# Shaping a minibinder for ribosomal protein uL24

A lone phenylalanine supplies the only aromatic ring at our site on large ribosomal subunit protein uL24 from Rickettsia bellii. What should a 66-residue minibinder offer that ring and its neighbours?

The target: MIKLKVKKGDEVIVITGKYKGKKGKILKVFPEQNKIVVSGINLVKKHTKPTKVSEGGIITKELPIDISNVAHVDPKTGNPTKVAFKFLEDGSKVRIAKKSGEIIGKEGK

The starting binder: MSMEERLRKIAKLIYEEQLRRGQKPIYEEEDLYLFLLMVYEEEPEEFSEDRSIEEIAEEYFDFLFN

Co-folded model of the target and the binder:
Amino acid sequence: MIKLKVKKGDEVIVITGKYKGKKGKILKVFPEQNKIVVSGINLVKKHTKPTKVSEGGIITKELPIDISNVAHVDPKTGNPTKVAFKFLEDGSKVRIAKKSGEIIGKEGK
Amino acid sequence: MSMEERLRKIAKLIYEEQLRRGQKPIYEEEDLYLFLLMVYEEEPEEFSEDRSIEEIAEEYFDFLFN
Repeated sequence: MIKLKVKKGDEVIVITGKYKGKKGKILKVFPEQNKIVVSGINLVKKHTKPTKVSEGGIITKELPIDISNVAHVDPKTGNPTKVAFKFLEDGSKVRIAKKSGEIIGKEGK
Repeated sequence: MSMEERLRKIAKLIYEEQLRRGQKPIYEEEDLYLFLLMVYEEEPEEFSEDRSIEEIAEEYFDFLFN
């Protein structure tokens, strides 16, 4: 499926792999690659060297993970949930947690 | 060479080193490129033109896998 149900800012939980059970918010989505970056997940820290134009520091970045490794967190219950789309009366599209019916976020079409 | 091309070559070198080690790759080449791009956006001096792509690739391979 080309269209992804995830958006930047969605709360997700990792359902497989090294980070199973960890929650975080989506920081970036790479739709063509089916990859996402989740806050605090797959985190690496690299010390940079000082240069003429930079004092150096620590690079803290999350590496991408496959979208299939996560599930949405239901904002009402905090449990993993499937996502459905719903149209509001003004015609806007929203994503909802299937079990609770709670709105997860707006669809940015 | 464009910066995008530099980053992609670096990612390729890191990916190829994974393959050379004879292990199933942990990171795909595109994942490595996207990571490098995110680093570049925050610390462009990490990829300055006075550093060779081989030097950078070795540094980042060691960082990611050691």

Every structure and every shift in binding here comes from computation, with no measurement to confirm it. We compare each candidate with the working design, the best one so far.

## E28D + E42D

Which do we expect from E28D + E42D: a stronger binder than the start, or a weaker one?

Prediction: Neither; it binds about equally. Both acids, in a loop and helix 2 respectively, shorten but keep their charge. Neither design docks convincingly, and we keep the start.

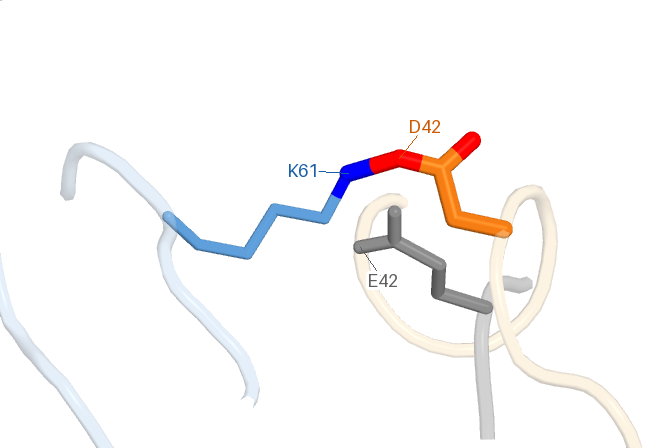
E42D near target K61, with the old side chain gray, the new one orange and the target's residues blue. Throughout, dashed lines are the polar contacts of just the one model drawn; the discussion ignores those that don't recur across predictions.

## Y27L + E30Q

Will Y27L + E30Q let the binder engage the target more strongly?

Prediction: No, less strongly. The loop loses a ring and helix 2 a charge. With neither design reliably placed, contacts cannot tell us why.

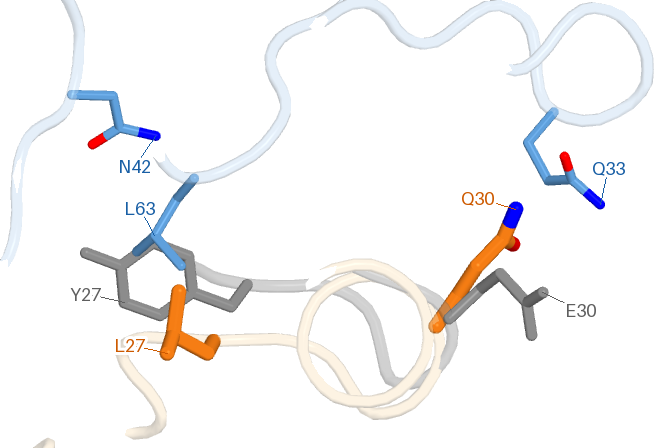
Y27L + E30Q with target Q33, N42 and L63.

## E30V + F63M

Is modelled binding diminished by E30V + F63M?

Prediction: No; it is enhanced. A credible complex appears, with V30 in helix 2 against target Q33, and M63 in helix 3 against target K45 and K46. Flexible methionine may suit the lysines' hydrocarbon stems, though we cannot divide the credit. Both substitutions enter the working design.

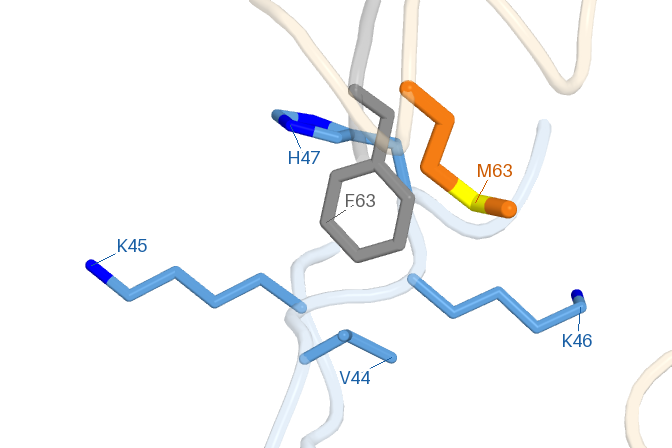
F63M beside target V44, K45, K46 and H47.

## D31I

If we made D31I, would the binder lose grip?

Prediction: No, its grip would tighten. This helix 2 position trades a salt bridge with target K35 for packing against that lysine and target P64. Covering nonpolar surface is apparently worth more here than pairing charges. We keep I31.

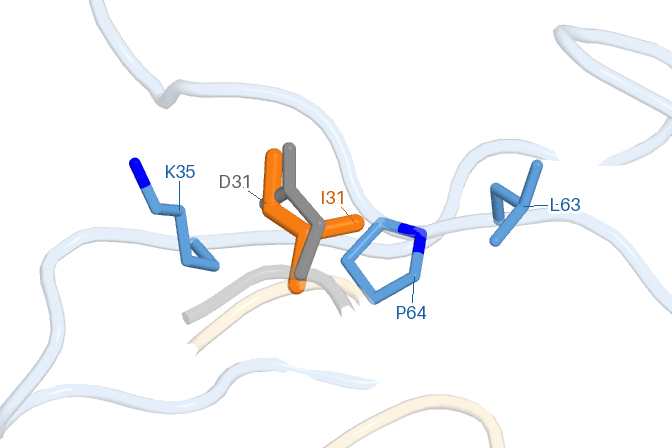
D31I among target K35, L63 and P64.

## M38Y

Which better describes M38Y: stronger than the working design, or weaker?

Prediction: Slightly weaker. In helix 2, methionine rests on target F30, V37 and P64. Tyrosine keeps V37 but exchanges the others for target L27 and K28, suggesting that a rigid ring fits this patch less comfortably. M38 stays.

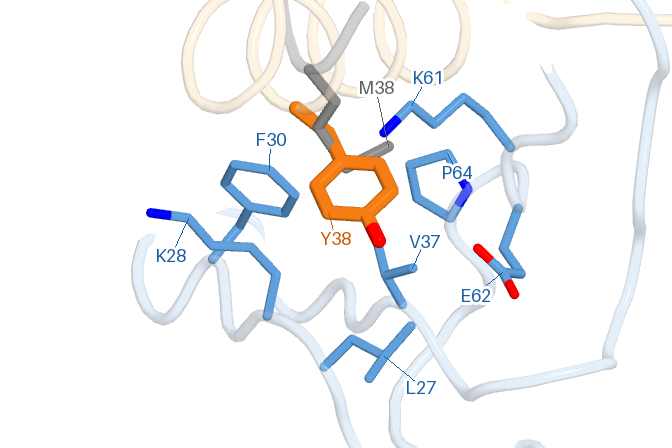
M38Y with target L27, K28, F30, V37 and P64.

## K12R + V39E + D50E + M63F

Will K12R + V39E + D50E + M63F strengthen engagement?

Prediction: No, it becomes far weaker. Binder V39 had touched target I59, and M63 had lain along target V44, K45 and K46; now no dependable arrangement emerges. Binder positions 12 and 50 had no lasting contacts, so suspicion falls on the other two, without proof.

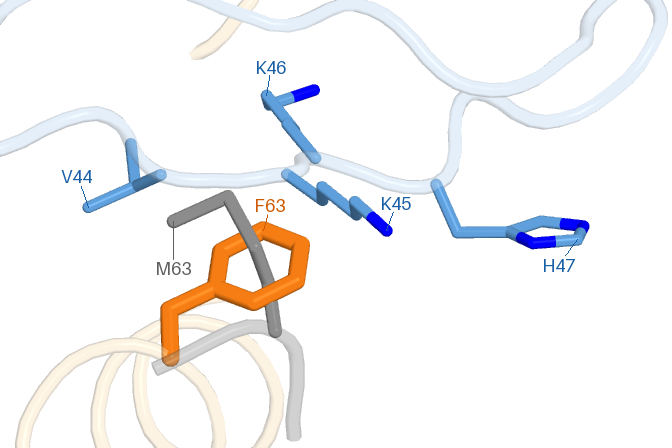
M63F near target V44, K45, K46 and H47.

## V39D + D50Q

Is binding expected to diminish with V39D + D50Q?

Prediction: Yes, it diminishes. Position 39 in helix 2 swaps packing on target I59 for salt bridges to target K46 and K61, while loop position 50 stays unengaged. Binder E28, V30 and F35 each lose a contact, which may outweigh the new bridges. We keep neither substitution.

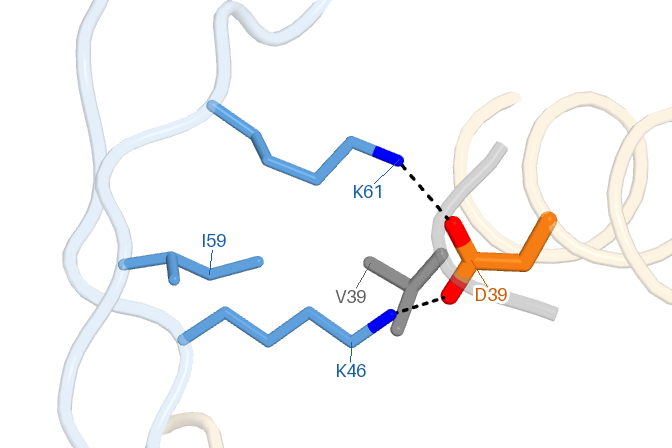
V39D with target K46, I59 and K61.

## V30E + I31D + E46I + M63F

Would V30E + I31D + E46I + M63F loosen the binder's grip?

Prediction: Yes, greatly. Our accepted substitutions are all undone, and the binder's loop loses E46, which paired with target K46 and touched T48 and I59. The complex becomes uncertain, plausibly through the reversals alone, so we learn little about E46I.

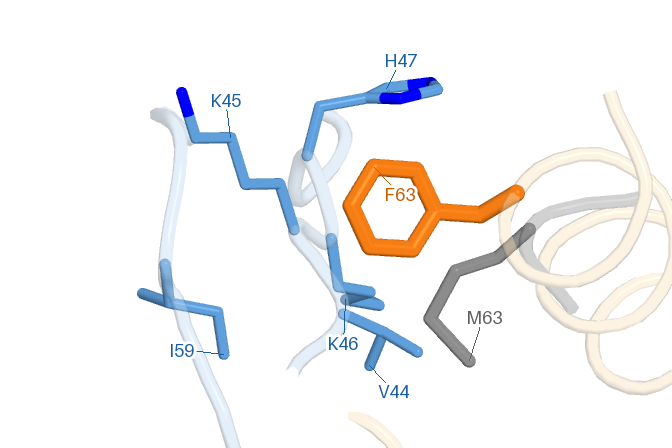
M63F alongside target V44, K45, K46 and I59.

## E42M

Does E42M make a stronger binder or a weaker one?

Prediction: A far weaker one. The helix 2 glutamate both lies against target K61 and pairs with its charge. Methionine has similar reach but is neutral, and the binder no longer settles reliably. We infer that the charge matters, and retain E42.

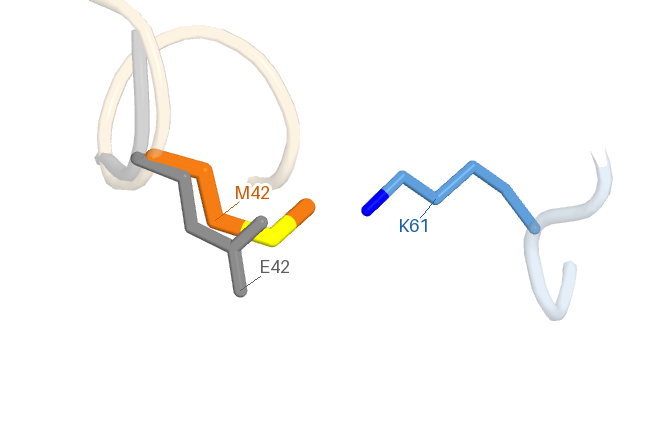
E42M near target K61, with the old binder superimposed on the new pose.

## I31Y

Will I31Y help the binder hold the target more strongly?

Prediction: No, less strongly. Isoleucine nestles against target K35 and P64, whereas tyrosine leaves the docking in doubt. Its long, polar-tipped ring may be more than this spot accommodates.

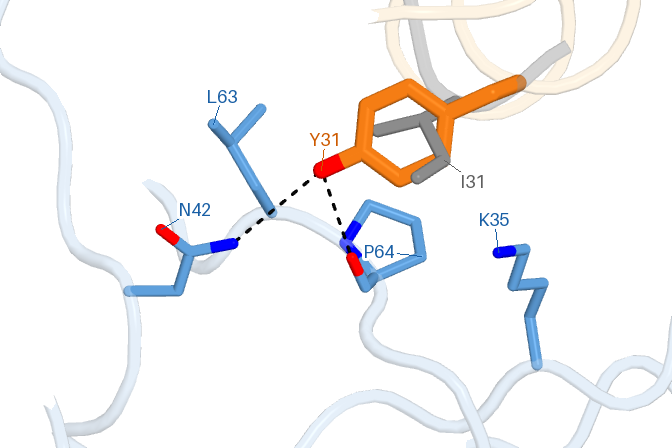
I31Y with target K35, N42, L63 and P64.

## F35Y

Is computed binding reduced by F35Y?

Prediction: Yes, it is reduced. In helix 2, phenylalanine contacts target V44, K61 and L63; tyrosine lets go of V44. The added hydroxyl probably sits poorly on this largely nonpolar surface, and F35 remains.

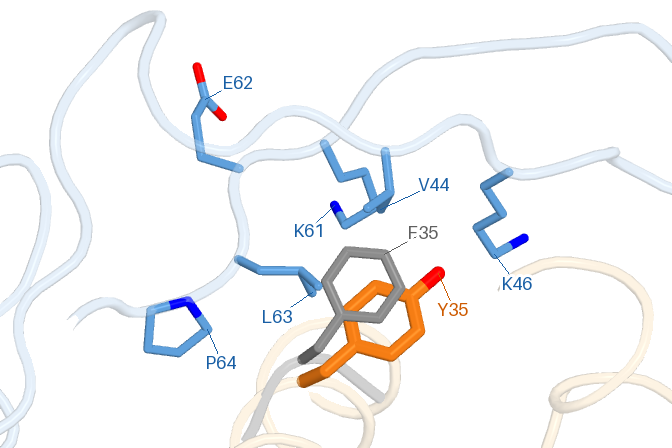
F35Y among target V44, K46, K61 and L63.

## L64I

If we made L64I, would the grip slacken?

Prediction: No, it would tighten. Both isomers touch target L63 from helix 3, and binder F35 gains contact with target E62. Moving the side-chain branch may subtly improve the fit, but the contacts explain little. I64 joins the working design.

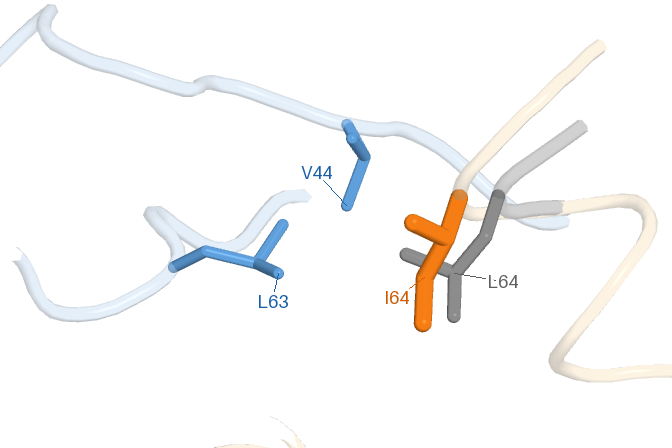
L64I beside target V44 and L63.

## V39E

Is V39E alone stronger than the working design, or weaker?

Prediction: Neither; it binds about equally. Glutamate preserves valine's packing on target K61 and adds salt bridges to target K46 and K61. Binder E43 also pairs with that K46, but binder E59 releases it. This exchange, and the cost of stripping water from charges, may cancel the gain. V39 stays.

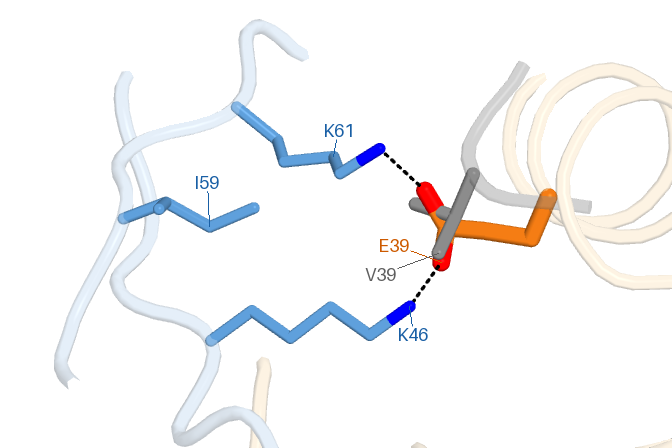
V39E with target K46, I59 and K61.

## I31A + V39E

Will I31A + V39E bring stronger engagement?

Prediction: No, weaker. E39 forms the same bridges and was neutral alone, which points to I31A. Isoleucine reaches target K35, L63 and P64, while alanine only grazes P64 and seems too small for the space.

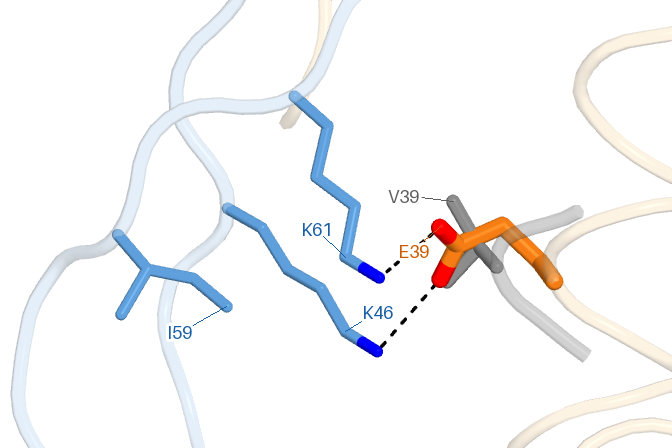
The V39E substitution of this pair, near target K46, I59 and K61.

## E46K

Is modelled binding diminished by E46K?

Prediction: No, it is essentially undiminished. The binder's loop gives up a salt bridge to target K46, but its new lysine hydrogen-bonds to target T48 and leans on T48 and I59. These contacts may compensate. With no advantage, we retain E46.

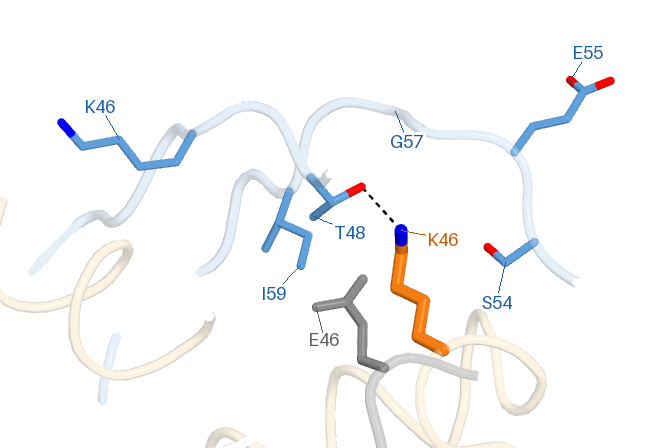
Binder E46K near target K46, T48, E55 and I59.

## I31D + L32F + E49G + M63F

Would I31D + L32F + E49G + M63F cost the binder grip?

Prediction: Yes, its grip would loosen. Binder D31 pairs with target K35 but abandons L63 and P64, and binder F63 keeps only target K46. Binder F32 meets target L63, while G49 has no steady partner. Lost packing is a likely cause, though no substitution is isolated.

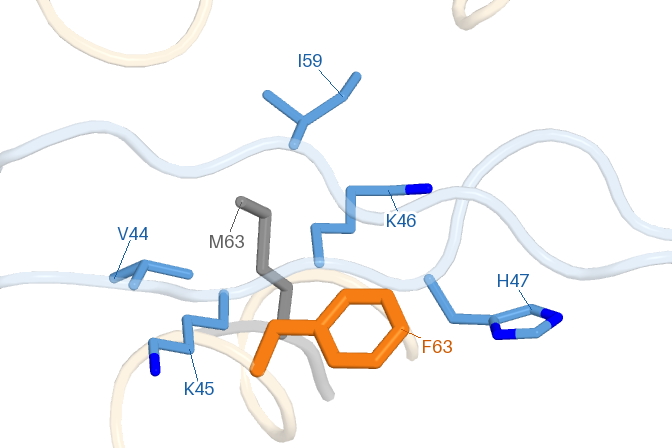
M63F with target V44, K45, K46 and I59.

## P25E + L32F + V39E + I53P

Which describes P25E + L32F + V39E + I53P: a stronger binder or a weaker one?

Prediction: A stronger one. Loop residue E25 forms a new salt bridge to target K18, and E39 pairs with target K46 and K61. Binder F32 and P53 make no lasting target contact. Since V39E alone was neutral, E25 is an appealing explanation, but effects on the binder's own fold remain possible. All four are carried forward.

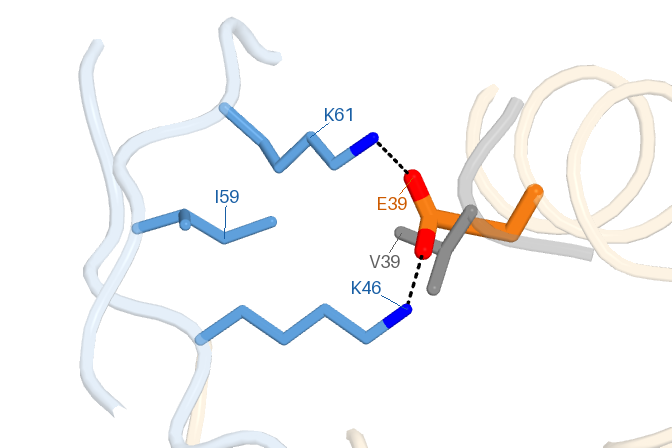
V39E beside target K46, I59 and K61.

## K9E + E25P + I31D + E39I

Will K9E + E25P + I31D + E39I engage the target more strongly?

Prediction: No, less strongly. Binder P25 loses the bridge to target K18, and I39 trades its lysine partners for target I59. D31 still touches target P64 but meets K35 through charge instead of packing, while position 9 in helix 1 stays unengaged. Several of these changes could contribute, and we keep none.

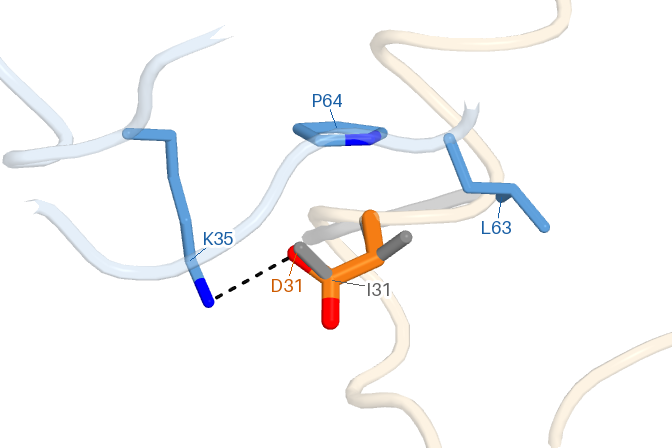
I31D with target K35, L63 and P64.

## What does this target want?

The best design carries P25E + E30V + D31I + L32F + V39E + I53P + F63M + L64I. It is predicted to bind far better than the start, with moderate confidence in its interface.

Its sequence: MSMEERLRKIAKLIYEEQLRRGQKEIYEEVIFYLFLLMEYEEEPEEFSEDRSPEEIAEEYFDMIFN

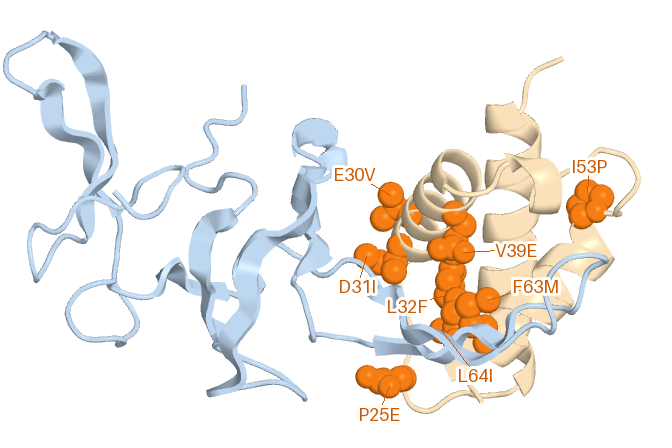
The final complex, with the target pale blue, the binder pale orange and side chains that differ from the start as orange spheres.

The predictions favor a nonpolar face on helix 2: isoleucine at 31 against target K35 and P64, phenylalanine at 35 against target V44, K61 and L63, and, more mildly, methionine at 38 against the target's lone ring, F30. In helix 3, they favor I64 beside target V44 and L63, and M63 beside target V44 and K46, though methionine's gain was seen only together with binder V30.

Around that core, they favor acids facing the target's lysines. The clearest case is binder E42 with target K61; E25 with target K18 is plausible but not isolated. A salt bridge alone promises nothing, since adding an acid at binder position 39 or reversing the charge at 46 leaves computed binding about level.

Finally, the predictions advise against alanine, aspartate or tyrosine at binder position 31, an added hydroxyl at 35, and exchanging the acid at 42 for nonpolar methionine.